# Fitting an antibody to the helices of alpha-hemoglobin-stabilizing protein

A lone tryptophan sits on a helix of human alpha-hemoglobin-stabilizing protein, right beside a pair of acidic residues. The antibody Fv in this study faced that mixture of oily and charged surface.

Target sequence: MALLKANKDLISAGLKEFSVLLNQQVFNDPLVSEEDMVTVVEDWMNFYINYYRQQVTGEPQERDKALQELRQELNTLANPFLAKYRDFLKSHELPSHPPPSS

Starting Fv: VH: EVQLVQSGAEVKKPGESLKISCKGSGYTFTYASIGWVRQMPGKGLEWMGDIFTGFGITTYSEKFKVQVTISADKSISTAYLQWSSLKASDTAMYYCARWPPYYYRGSQDNPTYWGQGTLVTVSS VL: DIVMTQTPLSLSVTPGQPASISCRSSQSLVTFFGRYYLHWYLQKPGQSPQLLIYKASFKASGVPDRFSGSGSGTDFTLKISRVEAEDVGVYYCSQELQTPYTFGQGTKVEIK

Folding the sequences together gives this model.
């Protein structure tokens, strides 16, 4: 119980920081394509998973559960953000990604 | 432009301490990780660990975590790799590299940049 | 730890001919968005590594079109459509999905 609660506190702190950094990085660059945005979000999610892998405590099953919850919560946070950014791109008629070079 | 400039080559004796540096420029230093990679003479690449410089949070390969300390000084955009007591087996090339999570544009920027390397030679 | 296995470890190629290097991971490298945290680096003689391909198939800025990456899950390939003299060096795949990050053994490419 105490170990699971501590893991939840770590996850909550990480989600707050993830949201702040994502908003600061993403909406300050007017030429970000959707593909670049997905890459940025993906890299921040992967960073927080690895960061908290070494932080979570408890038995192996409890740690695995905490990390899976973090993955789910990060994805839940990221999807509405990506949808919001897609709408921003449409309203400014920016390309989602340059075409492949020939 | 993103640059990682490492401190110069070192020649040391076993038991001596050493701190080598990696200065980042051309990006927001606190939004990326700086990692350290060892290449022993004639060998491949080994990830030693990294630091997310914004939080000062380090991650180590288990192989290296008691052998070295990774740190950073945000005020001068510099990461460090240090030994308290060098061994002859520490003779190698040491690279720093900037890893995500840093914002980059696939067509104009890269997720990873490498320093020029620091050769450390430890001999009696 | 995720083990990265490259084949071949050495490759001697006639200029203008294609080359192919395989990399296999001990675990899937898939992300939440269906991409793969598999990267390719080239270390030319006497130089630092340089990024060629990131996330399995995306060419890094400044990398010639003759380089391409493909694969999924645990099996990945780097292809050079026409090898040139400047392509000599050691090619490494790496996984950067989870720590400890790990590299393949390297594939030394030479011109014969």
């Amino acid at each position: 119980m105490a170990l699971l609660k501590a893991n939840k506190d770590l996850i909550s702190a990480g989600l707050k920081e993830f949201s702040v950094l994502l908003n600061q990085q993403v909406f300050n660059d007017p030429l970000v394509s959707e593909e670049d945005m997905v890459t940025v979000v993906e890299d921040w999610m992967n960073f927080y998973i690895n960061y908290y892998r070494q932080q979570v405590t408890g038995e192996p099953q409890e740690r695995d559960k905490a990390l899976q919850e973090l993955r789910q919560e990060l994805n839940t946070l990221a999807n509405p953000f990506l949808a919001k950014y897609r709408d921003f791109l449409k309203s400014h008629e920016l390309p989602s990604h340059p075409p492949p070079s020939s | 432009e993103v640059q990682l400039v490492q401190s110069g080559a070192e020649v040391k004796k076993p038991g001596e301490s050493l701190k080598i540096s990696c200065k980042g420029s051309g990006y927001t230093f606190t939004y990326a990780s700086i990692g350290w990679v060892r290449q022993m003479p004639g060998k491949g690449l080994e990830w030693m660990g990294d630091i997310f410089t914004g939080f000062g949070i380090t991650t180590y390969s288990e192989k290296f975590k008691v052998q070295v300390t990774i740190s950073a000084d945000k005020s001068i955009s510099t990461a460090y790799l240090q030994w308290s007591s060098l061994k002859a087996s520490d003779t190698a090339m040491y690279y720093c590299a900037r890893w995500p999570p840093y914002y980059y544009r696939g067509s104009q920027d890269n997720p990873t940049y490498w320093g020029q390397g620091t050769l450390v030679t430890v001999s009696s | 730890d995720i083990v990265m296995t490259q084949t071949p470890l050495s490759l001697s190629v006639t200029p203008g001919q294609p080359a192919s290097i395989s990399c296999r991971s001990s675990q899937s490298l898939v992300t939440f968005f269906g991409r793969y945290y598999l990267h390719w680096y080239l270390q030319k003689p006497g130089q630092s590594p340089q990024l060629l391909i990131y996330k399995a198939s995306f060419k890094a800025s400044g990398v010639p079109d003759r380089f391409s990456g493909s694969g999924s899950g645990t099996d990945f390939t780097l292809k050079i459509s026409r090898v040139e003299a400047e392509d000599v060096g050691v090619y490494y795949c790496s996984q950067e999905l989870q720590t400890p990050y790990t590299f393949g053994q390297g594939t030394k490419v030479e011109i014969k």

All structures and binding effects here came from computation, not measurement. Binder residues carry a VH or VL label, and unlabelled residues are the target's. Numbering runs sequentially along each chain rather than following an antibody scheme.

## The Asp29 loop and the surface around Met45

Step 1 put alanine in place of VH Ile57 and proline in place of VH Tyr103. Predicted affinity held about level. The alanine still touched Tyr51, while the proline traded the tyrosine's contacts, including a hydrogen bond to Asp29, for Val26. New contacts from VH Arg105 may have compensated. The starting design remained the current lead.

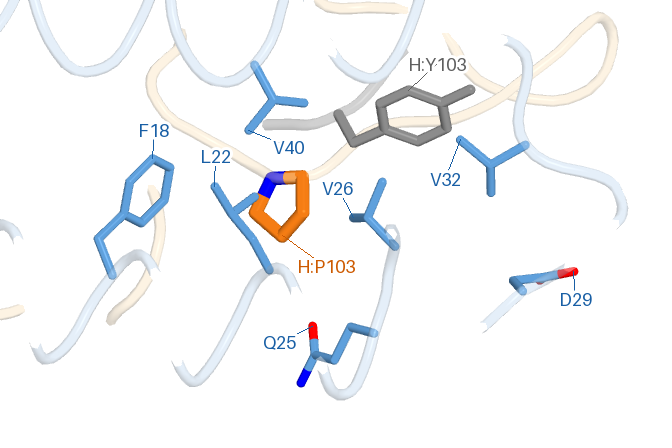
Proline (orange) in place of VH Tyr103 (gray), with target residues including Gln25, Val26 and Asp29 in blue. Here and below, any dashes link polar atoms that lie close in one sampled model; the text goes by what most predictions agree on, which may be fewer bonds.

Step 2 tried phenylalanine in place of VH Arg105 and glutamate in place of VL Phe32. The predicted outcome was no real change in affinity, and neither was kept. The new ring lay against Asp29, Pro30 and Val32 but gave up a salt bridge to Asp29. The glutamate stayed against Met45, left Arg71 and hydrogen-bonded to Asn75. Gains and losses perhaps cancelled.

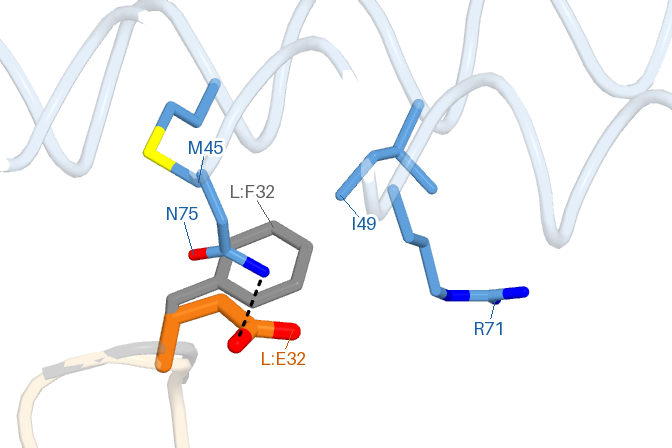
Glutamate in place of VL Phe32, near Met45, Arg71 and Asn75.

Applied in step 3, leucine in place of VH Phe52 and aspartate in place of VL Phe32 were predicted to help binding slightly. The leucine preserved contact with Trp44 and Phe47. The aspartate bonded to Asn75, as glutamate had, but also formed a salt bridge with Arg71, suggesting that the shorter acid placed its charge better. This became the current lead.

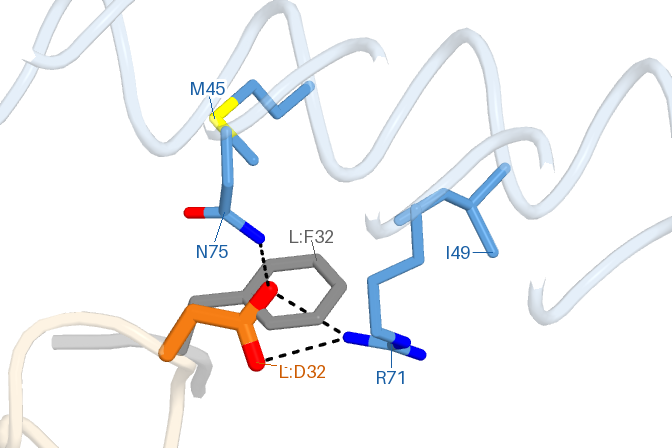
Aspartate in place of VL Phe32, near Met45, Arg71 and Asn75.

My read on step 4, leucine in place of both VH Pro101 and VL Phe33, was an expected loss of affinity. The VL ring had covered a hydrophobic patch, and leucine let go of Val41, Met45 and Leu82 there. The VH leucine gained a backbone hydrogen bond to Trp44, but the binder shifted, blurring the cause. Both were dropped.

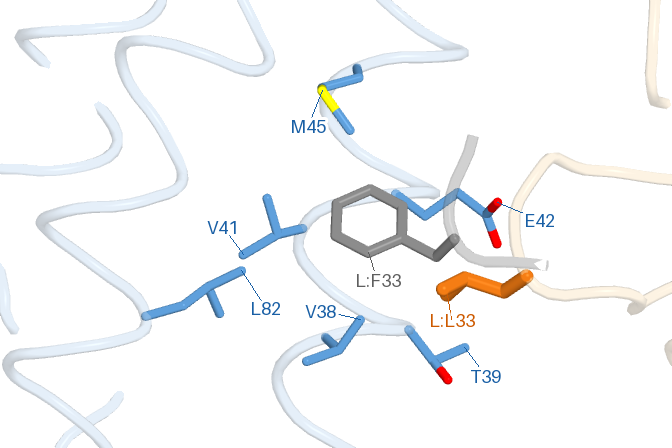
Leucine in place of VL Phe33, with Val38, Glu42, Met45 and Leu82.

## Around Glu42 and Asp43

As a result of step 5, arginine in place of VL Tyr37 and tyrosine in place of VL Phe58, predicted affinity rose. Where the old tyrosine had offered hydrogen bonds, arginine made salt bridges to both Glu42 and Asp43, a natural match for adjacent acids. VL Tyr58 hydrogen-bonded to Glu35 from a position previously without a lasting contact. Either could have helped, and both entered the current lead.

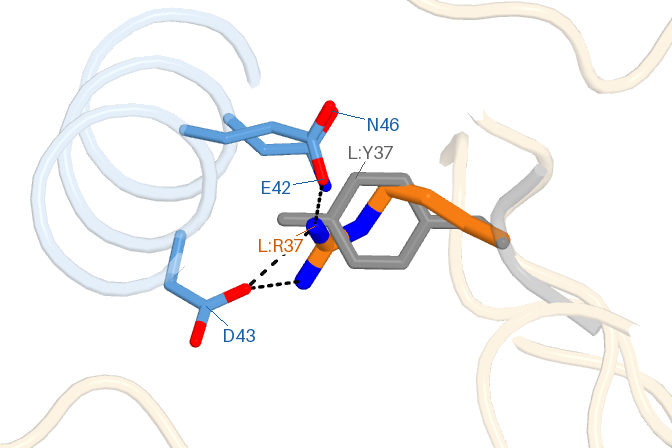
Arginine in place of VL Tyr37, beside Glu42, Asp43 and Asn46.

Step 6 paired tyrosine in place of VL Arg37 with phenylalanine in place of VL Tyr101. The prediction was a loss of affinity. Those salt bridges reverted to hydrogen bonds, while VL position 101 only grazed the target with either ring. The missing charge seemed the likelier cause, and the current lead stood.

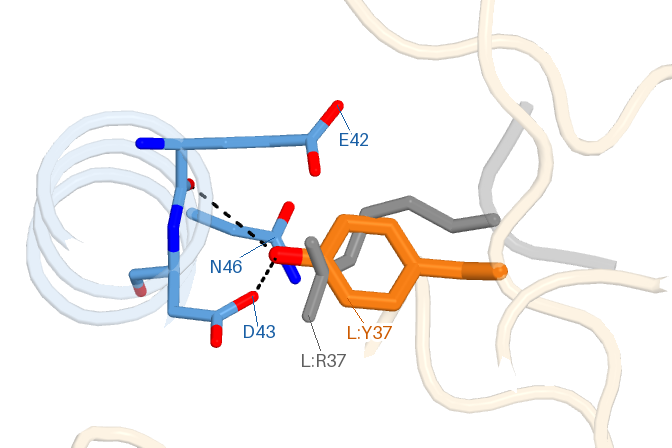
Tyrosine in place of VL Arg37, beside Glu42, Asp43 and Asn46.

In step 7, leucine in place of VL Phe33 and tyrosine in place of VL Arg37 were predicted to harm binding. The leucine found Tyr85 but left Val38, Met45 and Leu82, and the arginine's salt bridges vanished again. Packing and charge pairing may both have suffered, and neither substitution was kept.

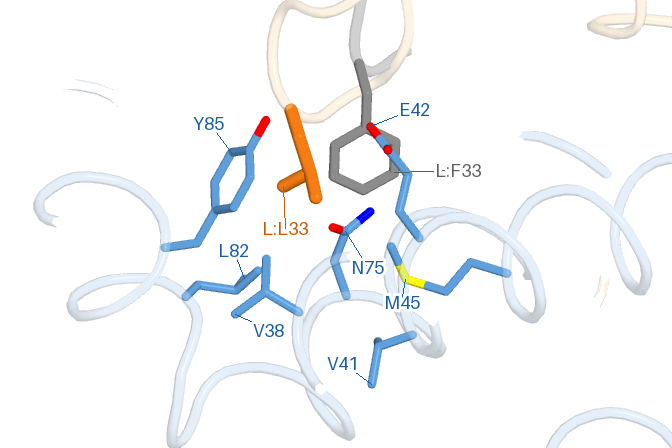
Leucine in place of VL Phe33, with Val38, Met45, Leu82 and Tyr85.

I read step 8, leucine in place of VH Phe55 and asparagine in place of VL Arg35, as a probable loss of modelled affinity. The asparagine bonded to Glu42 but abandoned Glu35, Val38 and Thr39, removing a positive charge from an acidic neighbourhood. The leucine only brushed the target, where the ring had had no firm hold. The binder also moved, and the pair was discarded.

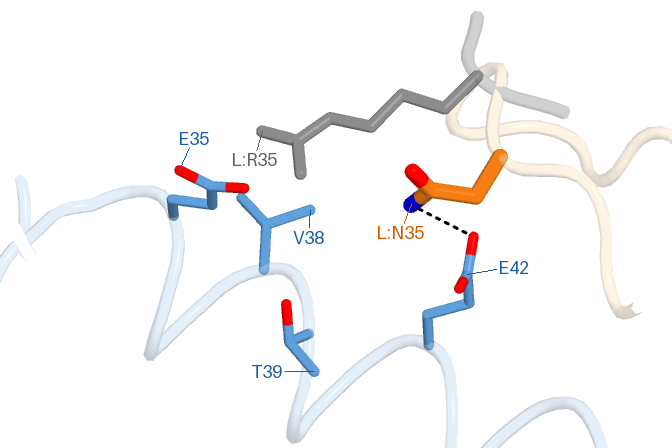
Asparagine in place of VL Arg35, near Glu35, Val38, Thr39 and Glu42.

## The aromatic stretch from Trp44 to Tyr51, and its flanks

With leucine in place of VH Thr59 and asparagine in place of VH Pro100, step 9 increased predicted affinity. Threonine had merely skimmed Gln54, whereas leucine settled against Phe47, Asn50, Tyr51 and Gln54, plausibly burying more aromatic surface. The asparagine kept contact with Asp43 and added a backbone hydrogen bond to Trp44. Nearby, VH Tyr102 gained contacts as VH Pro101 lost them. The pair joined the current lead.

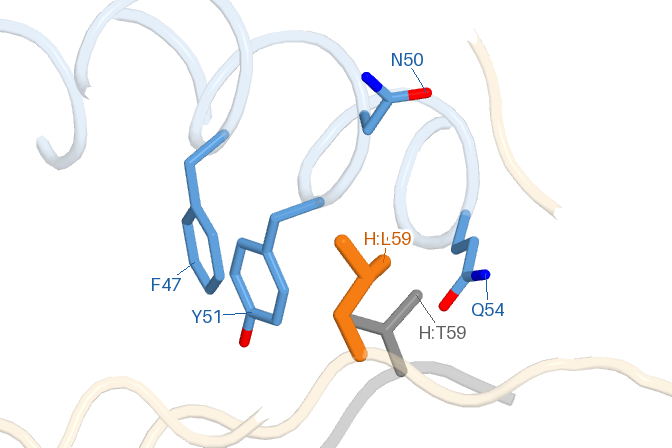
Leucine in place of VH Thr59, with Phe47, Asn50, Tyr51 and Gln54.

Step 10 put threonine in place of VH Leu59 and tryptophan in place of VL Asp32. The predicted outcome was a large loss of affinity. Threonine fell short of Phe47 and Asn50. Tryptophan reached Met45 and Leu82 and still bonded to Asn75, but the Arg71 salt bridge disappeared and the binder shifted. The added bulk apparently could not compensate, so both were dropped.

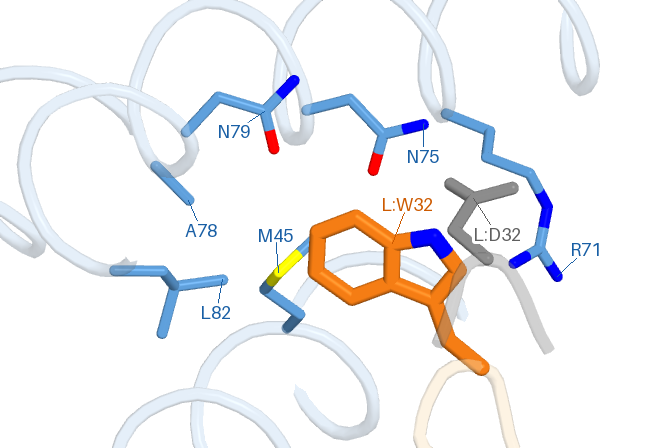
Tryptophan in place of VL Asp32, near Met45, Arg71, Asn75 and Leu82.

Applied in step 11, asparagine in place of both VH Gly106 and VL Tyr58 was predicted to weaken binding. The glycine's backbone had bonded to Asp36, and the tyrosine had rested on Glu35. Neither asparagine held a stable contact, perhaps for want of glycine's flexibility and tyrosine's reach. The current lead stayed.

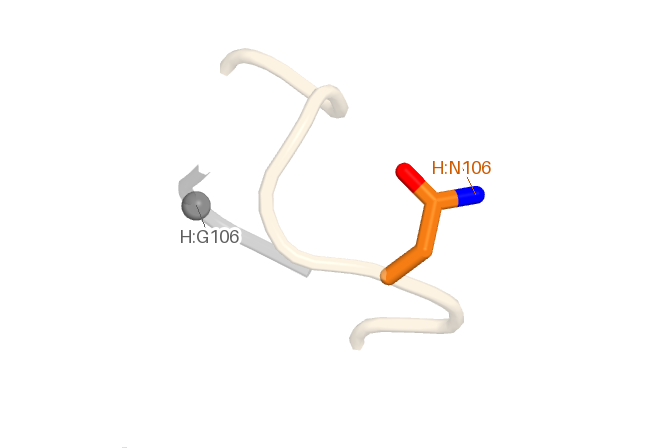
Asparagine in place of VH Gly106, with the old binder overlaid on the new pose and no target residue close enough to draw.

My read on step 12, glutamine in place of VH Leu59 and glutamate in place of VL Gln98, was an expected drop in affinity. The glutamine touched Phe47 and bonded to Tyr51's backbone but lost leucine's broader packing, suggesting that this surface preferred a hydrophobic partner. VL position 98 met Arg53 either way. Neither was retained.

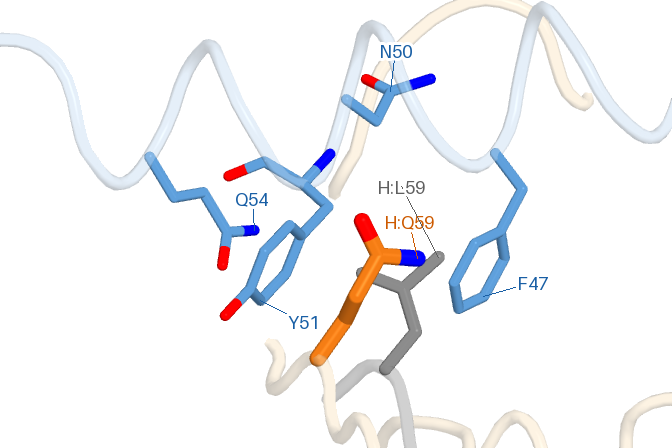
Glutamine in place of VH Leu59, with Phe47, Asn50, Tyr51 and Gln54.

## The helical faces beneath the VL loops

As a result of step 13, threonine in place of VH Leu59 and leucine in place of VL Phe33, predicted affinity fell sharply. Threonine only grazed the aromatic stretch, and leucine, though touching Val38 and Met45, missed Leu82. Loosening two hydrophobic sites together could explain the size of the fall. Both were set aside.

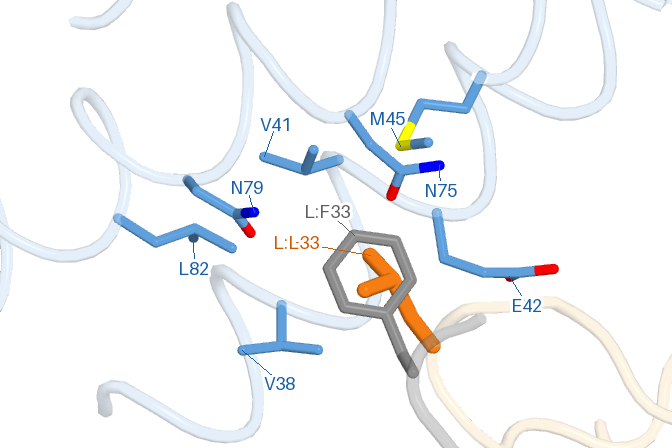
Leucine in place of VL Phe33, with Val38, Val41, Met45 and Leu82.

Step 14 tried isoleucine in place of VH Thr58 and serine in place of VL Thr99. The prediction was lower affinity, and the current lead stood. Local contacts did not explain this, since the light touch on Tyr51 and the backbone bond to Asn50 both survived. Farther away, VH Asn100 lost its bond to Trp44.

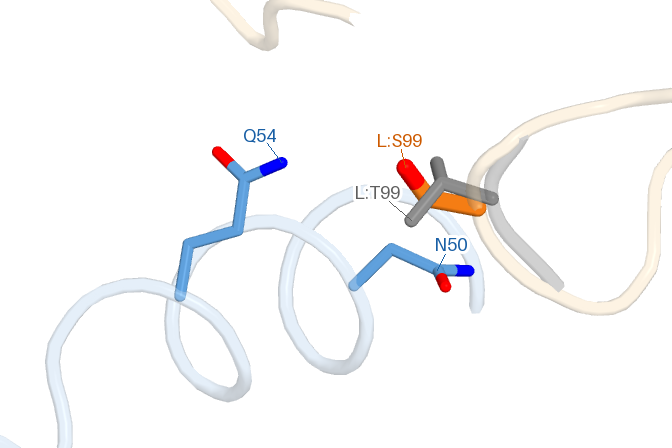
Serine in place of VL Thr99, near Asn50 and Gln54.

In step 15, arginine in place of VH Tyr103 and leucine in place of VL Phe33 were predicted to be highly detrimental to binding. The arginine exchanged Asp29 and Val32 for a salt bridge with Asp36, while the leucine retained only Glu42. The new charge pair seemingly could not repay the lost contacts, and neither substitution stayed.

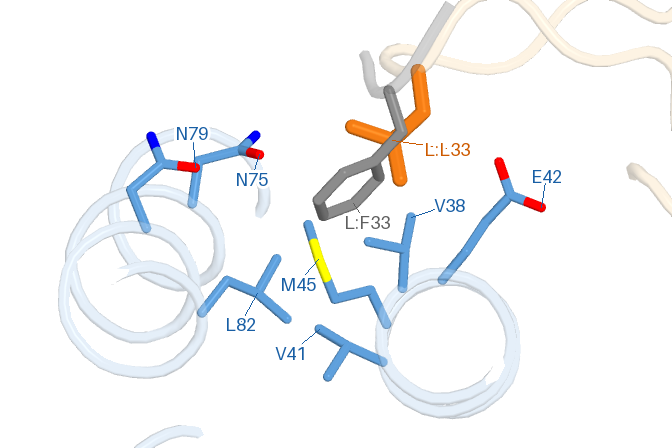
Leucine in place of VL Phe33, with Val38, Glu42, Met45 and Leu82.

I read step 16, valine in place of VH Phe55 and serine in place of VL Asp32, as a likely loss of computed affinity. Valine gave up the ring's contact with Leu21. Serine kept the Asn75 hydrogen bond but had no charge to pair with Arg71. Either loss could have mattered, and both substitutions were dropped.

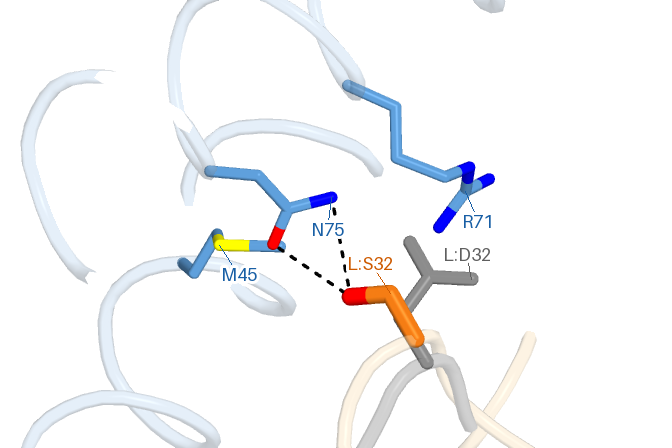
Serine in place of VL Asp32, near Met45, Arg71 and Asn75.

## The whole interface

The best design emerged from step 9 and was predicted to bind far better than the start. It carried VH Leu52, VH Leu59 and VH Asn100, together with VL Asp32, VL Arg37 and VL Tyr58.

Final Fv: VH: EVQLVQSGAEVKKPGESLKISCKGSGYTFTYASIGWVRQMPGKGLEWMGDILTGFGITLYSEKFKVQVTISADKSISTAYLQWSSLKASDTAMYYCARWNPYYYRGSQDNPTYWGQGTLVTVSS VL: DIVMTQTPLSLSVTPGQPASISCRSSQSLVTDFGRYRLHWYLQKPGQSPQLLIYKASYKASGVPDRFSGSGSGTDFTLKISRVEAEDVGVYYCSQELQTPYTFGQGTKVEIK

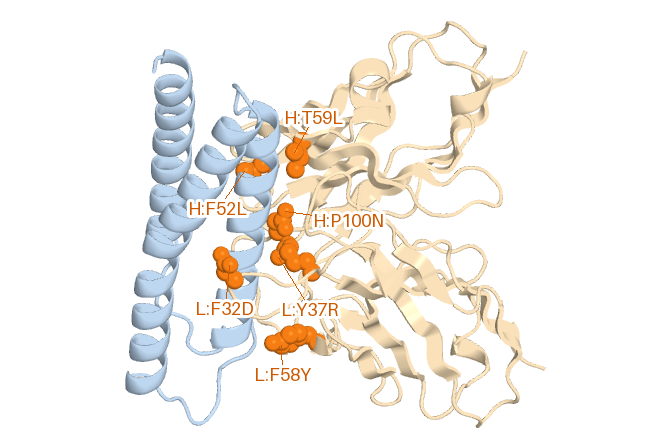
The final complex, with the target pale blue, the binder pale orange and side chains that differ from the start as orange spheres.

Because substitutions came in pairs, each position's role remained an inference. The predictions favored matched charges: VL Arg37 against Glu42 and Asp43, supported by VL Arg35 and VL Lys55, and a short acid at VL position 32 against Arg71 and Asn75. They also favored hydrophobic side chains with enough reach, namely VL Phe33 across Val38, Met45 and Leu82, and VH Leu59 against Phe47 and Tyr51. Around Trp44, the preferred design combined VH Leu52 packing with a backbone bond from VH Asn100.

The predictions argued against removing the charge at VL positions 32, 35 or 37, shrinking VL Phe33 to leucine, or making VH position 59 polar. A fresh polar contact generally did not rescue a design that had surrendered those charges or that packing.